A loop valine on the target, a head decoration protein from a viral metagenome, is the landmark of this site: a proline, a phenylalanine and a tyrosine from an 81-residue minibinder all converge on it.

Target sequence: MSNTLYARTTLGNIADLTTPSSTQKYVLGEQVLAYDSDNKVIAKYEYVKSHGTLGINIPYVIVASSTAGSEVITAAPFTLAAPGLRVCVPQVAFTSGYYGFVLIQGIGDAIMTAETYAVGDHLQVLNAGVAMVVDGSTGSTTYSVNTCAICKEAGTTAVAKSIYLIDRQAVCAAS

Starting binder: SARRFTDEELRELRRALQKAMPEYAEYFDGPIESFRQLTIADTAEYFRGALANAKRNGRPPPPFDPIIALLEEMRRREEEQ

This is the structural model for those sequences.
């Protein structure tokens, strides 16, 4: 994640958006709006407890625990069996069990599948996915129920690229 | 099967990923930790699904054939044990 400066209305420390902590500092599921001065747009982040080690720029699903007293919003591997198909993309890595903010809407970096992807391509995450996959043919303007992001930086390799993440509940595409 | 990877199998998978996608090496730690938390069957489904998705959309297939072959071999080892 770039070092974005922004005005905060409810949170006191901008460094918390880029620094996961072993100590819970916010309410799980708390969302914040952040001003991305490089792109001159607003981004939305959500406070989570990591299910395990989170890789930078890998898409994960946010789930909520059903256990009373353990209302944990966890970023976990994307699977069809996971409750809640809300996609997030950590902009920094997390040590397992750490707390921090993950991108849920706006411009950020996400790892792409090694395929041709163009600016404007619709992106999805497949079951057990660890990268964004193009959803439909290149240049398609038809959204699907699987689309969770829009490609903002063209390429062909499995590296991090700029995307616009859409805050929606996406359906995991079956193979 | 609900079987997860052994540490040796994850090392095999990492080597196969690096060979198929050398540019991806910078990002392997995250994917490997995700696969550790998944079953071998689910992981194979991901690579098959990404390959099938590219074909359905008329796109060049990603270089996943050797990865899929390795994962199916790992599943066969499970069945023989």
């Amino acid at each position: 994640m770039s070092n974005t400066l922004y005005a905060r209305t409810t949170l006191g420390n901008i460094a918390d958006l880029t620094t996961p902590s072993s100590t819970q500092k916010y309410v799980l599921g708390e969302q914040v709006l952040a001003y991305d001065s490089d792109n001159k747009v607003i981004a939305k982040y959500e406070y989570v407890k990591s299910h395990g080690t989170l890789g930078i720029n890998i898409p994960y699903v946010i789930v909520a625990s059903s256990t009373a007293g353990s209302e944990v919003i966890t970023a976990a591997p994307f699977t069809l069996a996971a409750p809640g198909l809300r996609v997030c993309v950590p902009q920094v890595a997390f040590t397992s069990g750490y707390y921090g903010f993950v991108l849920i809407q706006g411009i950020g970096d996400a790892i792409m599948t090694a395929e041709t992807y163009a600016v404007g391509d619709h992106l999805q995450v497949l079951n057990a996915g660890v990268a964004m996959v193009v959803d439909g043919s290149t240049g398609s303007t038809t959204y699907s129920v699987n689309t969770c992001a829009i490609c903002k930086e063209a390429g062909t390799t499995a590296v991090a690229k700029s995307i616009y993440l859409i805050d929606r509940q996406a359906v995991c595409a079956a193979s | 099967s609900a079987r997860r990877f052994t540490d040796e199998e994850l090392r095999e998978l990492r080597r196969a990923l690096q060979k198929a996608m050398p540019e991806y090496a910078e990002y392997f730690d995250g994917p490997i930790e995700s696969f550790r938390q998944l079953t071998i069957a689910d992981t194979a489904e991901y690579f098959r699904g990404a390959l099938a998705n590219a074909k359905r959309n008329g796109r060049p297939p990603p270089p996943f054939d050797p990865i899929i072959a390795l994962l199916e071999e790992m599943r066969r080892r499970e069945e023989e044990q």

That valine is V130, in the target's L126–V130 loop. The binder's helix 2 meets it alongside target I58 and P77, while helix 3 follows the loop toward target V133 and V134. All structures and changes in binding here are computed by a model, not measured. Each design is made from the best one so far, the parent.

## Design 1: L38F

With L38F, predicted affinity is far lower than for the starting binder. L38, in a binder loop, rests on target P77 and A128. Phenylalanine is also hydrophobic, but the model can no longer place the binder reliably, perhaps because the larger, rigid ring fits poorly in this background. The parent stays.

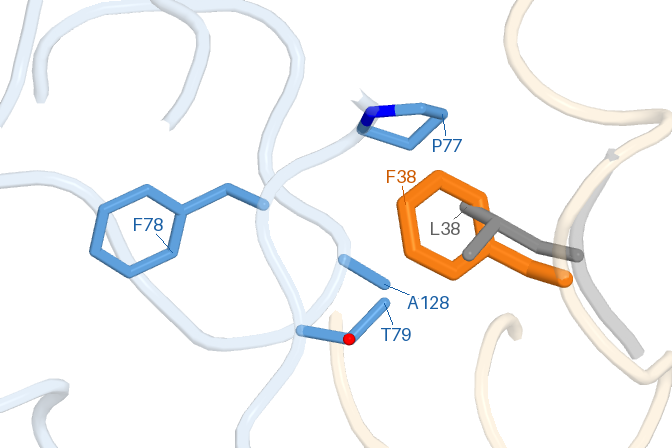
L38F laid onto the parent's pose near target P77 and A128, with the old side chain gray, the new one orange and target residues blue. The close-ups each come from a single predicted structure, whose polar contacts are dashed; the description keeps to bonds found in a majority of the models.

## Design 2: Y27Q

Y27Q is far inferior by the score and is dropped. From helix 2, the binder's tyrosine lies against target I111, V159 and A160; with glutamine, no dependable complex emerges. A flexible polar amide is probably a poor replacement for a broad ring on this nonpolar patch.

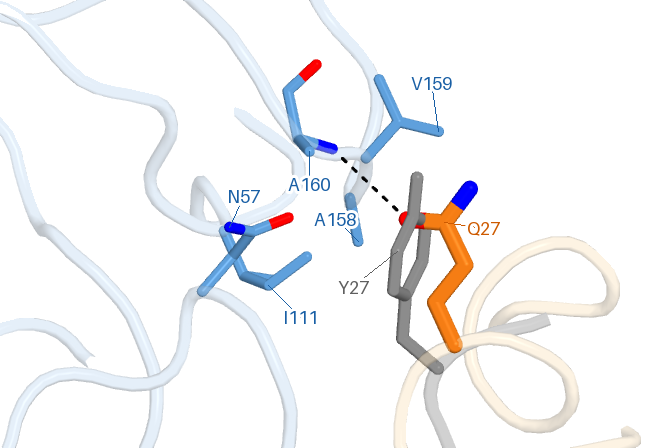
Y27Q beside target I111, V159 and A160.

## Design 3: P31I+L38F

P31I+L38F gives far higher predicted affinity and becomes the parent. Both positions keep their partners: binder I31, in helix 2, touches target I58 and V130, and binder F38 touches target P77 and A128. Elsewhere, binder E23 now reaches target A158 and V159, and binder Y27 adds target I56.

Since L38F alone fares badly, P31I makes the difference when F38 is present. Isoleucine may fill the hydrophobic space better, and removing proline may let the helix settle. Whether F38 helps in return is unknown, as P31I is never tested alone.

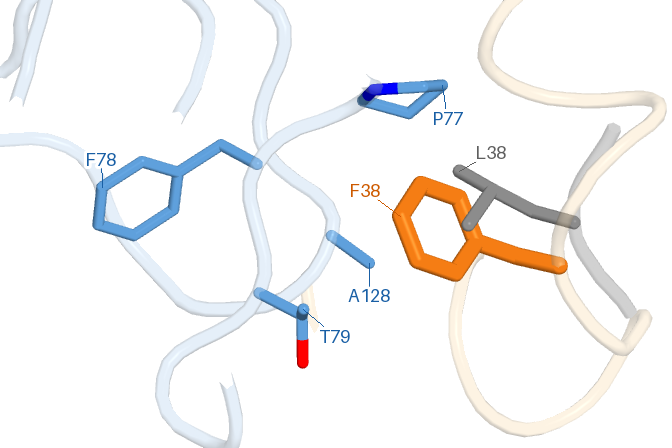
L38F with target P77, F78, T79 and A128.

## Design 4: Y46K

By the score, Y46K is far inferior to the new parent, which is kept. Binder Y46 extends from helix 3 across target L126, A128, G129 and V130. The lysine variant has no convincing bound arrangement, plausibly because a slender charged chain cannot cover this uncharged loop as a ring does.

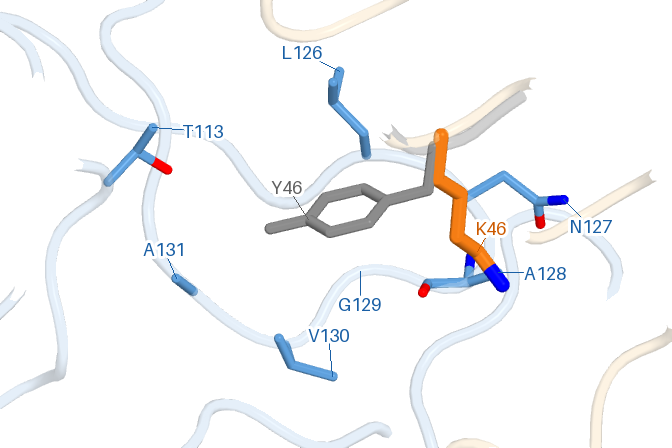
Y46K laid onto the parent's pose, with target L126, A128, G129 and V130.

## Design 5: S34T

Predicted affinity is higher with S34T, and the substitution is carried forward. In helix 2, binder S34 leans on target P77; threonine hydrogen-bonds to target Y60 and touches V130. Binder F38 also picks up target T79. The added methyl group likely supplies nonpolar contact while helping to orient the hydroxyl.

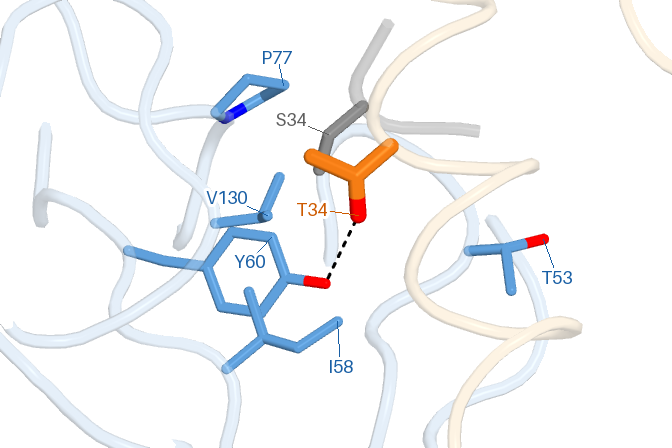
S34T among target Y60, P77 and V130.

## Design 6: T34W+F38I

The pair T34W+F38I proves far inferior by the score and is set aside. In the parent, binder T34 engages target Y60 and V130, and binder F38 covers target P77, F78, T79 and A128. The variant cannot be positioned with confidence. Tryptophan may overfill the threonine's space, or isoleucine may lack the ring's reach; the effects cannot be separated.

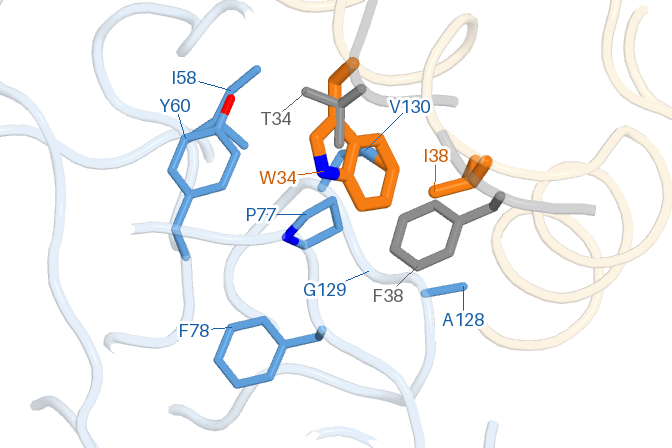
T34W+F38I with target Y60, P77, A128 and V130.

## Design 7: Y46L+A52Y

For Y46L+A52Y, both in helix 3, predicted affinity is much lower, so the parent stands. Binder Y46 normally spans the target's L126–V130 loop, whereas binder A52 has no consistent partner. The variant's placement is uncertain. Losing the ring at 46 is a reasonable suspect, though added bulk at 52 could also contribute.

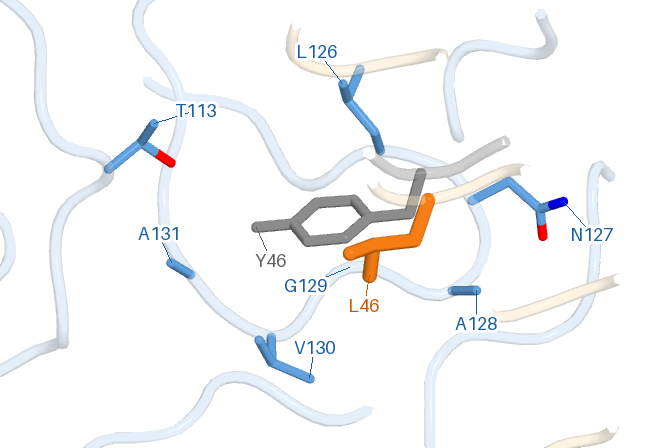
Y46L at the target's L126–V130 loop.

## Design 8: Y24F+F35W

Y24F+F35W is inferior by the score and is not kept. The binder's loop residue 24 still meets target I111 and A158, and its residue 35, in helix 2, still meets target V130. Binder T34 gains packing against target Y60, while binder Y46 gains a hydrogen bond to target T113 but leaves V130. The larger tryptophan may crowd Y46 off the valine, although the hydroxyl removed at 24 could matter too.

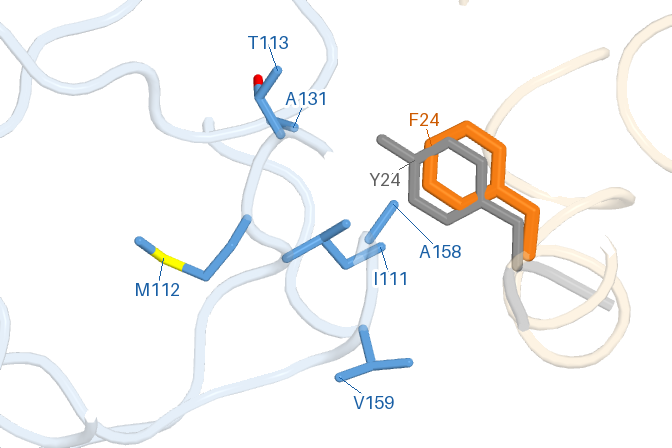
Y24F near target I111, T113 and A158.

## Design 9: F38Y

F38Y leaves predicted affinity essentially unchanged, and the parent retains phenylalanine. The tyrosine stays on target P77 and A128, trading packing against F78 and T79 for hydrogen bonds to the target backbone at F78 and G129. Binder Y46 loses target V130. The new bonds may only repay the lost packing and the cost of taking a hydroxyl out of water.

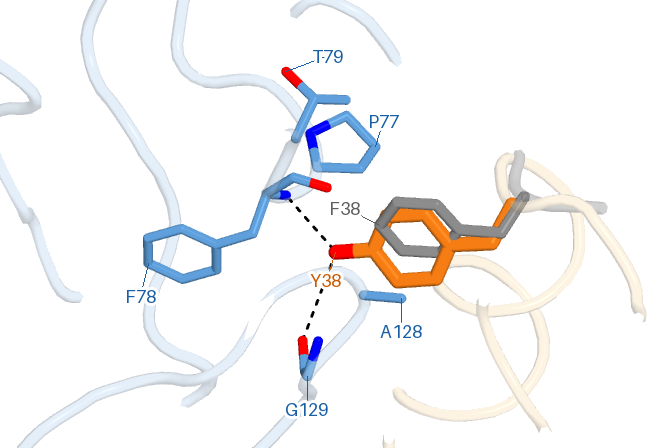
F38Y with target P77, F78, A128 and G129.

## Design 10: I31L+A50G

Combining I31L+A50G makes predicted affinity far lower, and neither is retained. Binder L31 touches target I58 and V130 just as isoleucine does, and binder position 50 only grazes target L126 either way, so the contacts do not explain the drop. Glycine might destabilize helix 3, or leucine's different branching might fit less snugly.

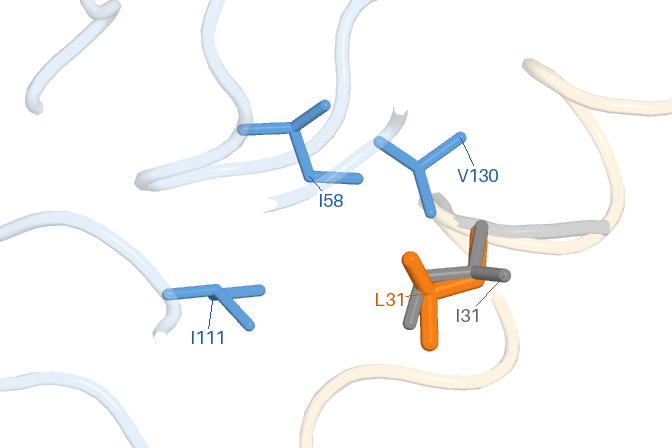
I31L beside target I58, I111 and V130.

## Design 11: Y46L+G49V

Y46L+G49V comes out far inferior by the score, leaving the parent in place. Binder Y46 lies over the target's L126–V130 loop and binder G49 skims L126; after the substitutions, the model finds no trustworthy docking. Valine may intrude where glycine leaves room. Y46L is shared with design 7, which points toward the lost ring without isolating it.

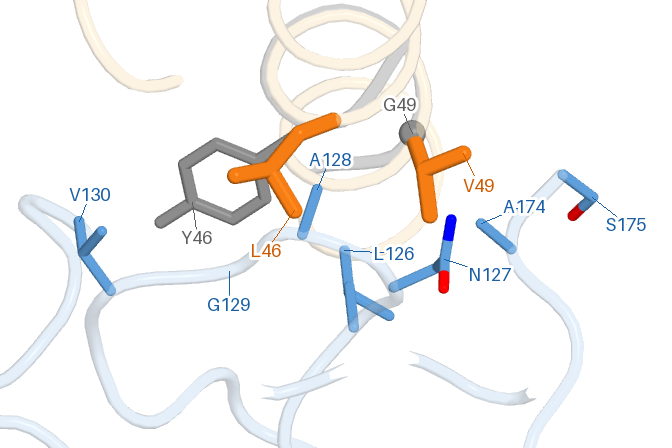
Y46L+G49V laid onto the parent's pose beside target residues L126 to V130.

## Design 12: Y24L+P60T

Y24L+P60T is superior by the score and becomes the parent. Both substitutions lie in binder loops. Leucine at 24 keeps target A158 but gives up I111. Binder P60 only brushes target E115 and T116, whereas threonine hydrogen-bonds to T116. Binder F38 loses target T79. The new bond to this polar loop may outweigh the lost packing, but either substitution could be responsible.

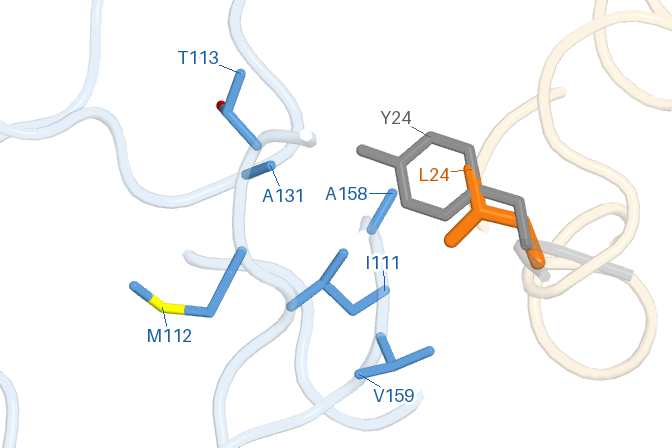
Y24L near target I111, A158 and V159.

## Design 13: G30L+A54Y

Predicted affinity is far lower for G30L+A54Y, which is discarded. Binder G30, in helix 2, sits just within reach of target G55, I58 and Y60, and binder A54, in helix 3, rests against target E115. With both enlarged, no reliable binding mode is found, suggesting that at least one position lacks room.

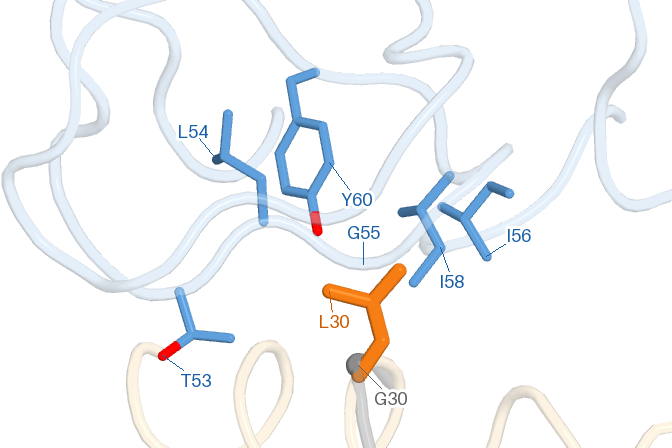
G30L laid onto the parent's pose, with target G55, I58 and Y60.

## Design 14: L24W+G30F

L24W+G30F is far inferior to the parent by the score and is not adopted. The binder shifts on the target, and neither new ring finds a steady partner, whereas binder L24 had target A158. Binder Y27 loses target A160, binder I31 loses target I58, and binder E33 loses target T53. As in design 13, bulk at 30 may prevent helix 2 from approaching closely, though the tryptophan could share the blame.

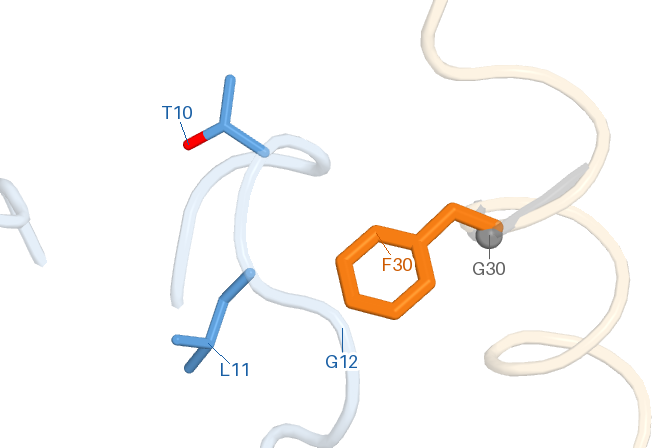
G30F with the parent laid onto the new pose, near target T10, L11 and G12.

## Design 15: Y46R

Y46R yields much lower predicted affinity, so the tyrosine stays. Its packing across target L126, A128, G129 and V130 gives way to a complex the model cannot settle on. Arginine has a flat end group but, like lysine, is charged and flexible, which seems ill suited to this surface.

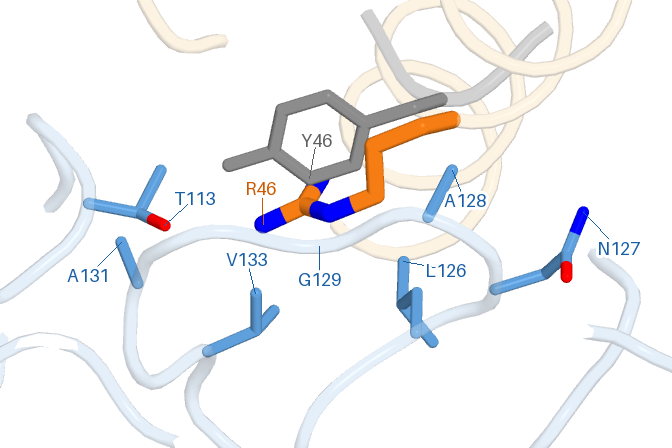
Y46R with target L126, N127, A128 and G129.

## The resulting binder

The best design overall is design 12, carrying Y24L+P31I+S34T+L38F+P60T. Its predicted affinity is far higher than the starting binder's, and its interface is modelled with confidence.

Final binder: SARRFTDEELRELRRALQKAMPELAEYFDGIIETFRQFTIADTAEYFRGALANAKRNGRTPPPFDPIIALLEEMRRREEEQ

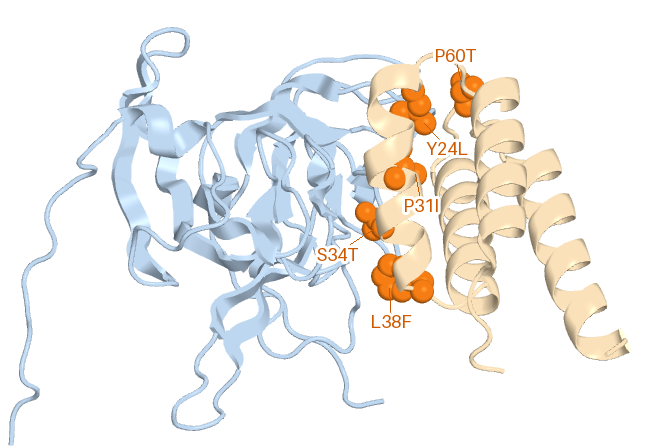
The final complex, with the target pale blue, the binder pale orange and side chains that differ from the start as orange spheres.

The predictions favor a closely fitted, mostly nonpolar cluster around target V130, built from binder I31, T34, F35 and Y46. Isoleucine at 31 bridges to target I58, threonine at 34 offers a small hydrogen-bonding partner to target Y60, and tyrosine at 46 covers the target loop. On the flanks, they favor binder Y27 against target I111 and A160 and, with I31 present, phenylalanine or tyrosine at 38 against target P77 and A128. Binder L24 and T60 are favored as a pair, the threonine joining a polar edge where binder R59 bonds to the backbone of target T116 and forms a salt bridge with target D121.

The predictions argue against a positive charge at binder position 46 or glutamine at 27. Less certainly, because these come in pairs, they also disfavor leucine at 46, large side chains at 30 or 34, tryptophan at 35, and leucine at 31 together with glycine at 50.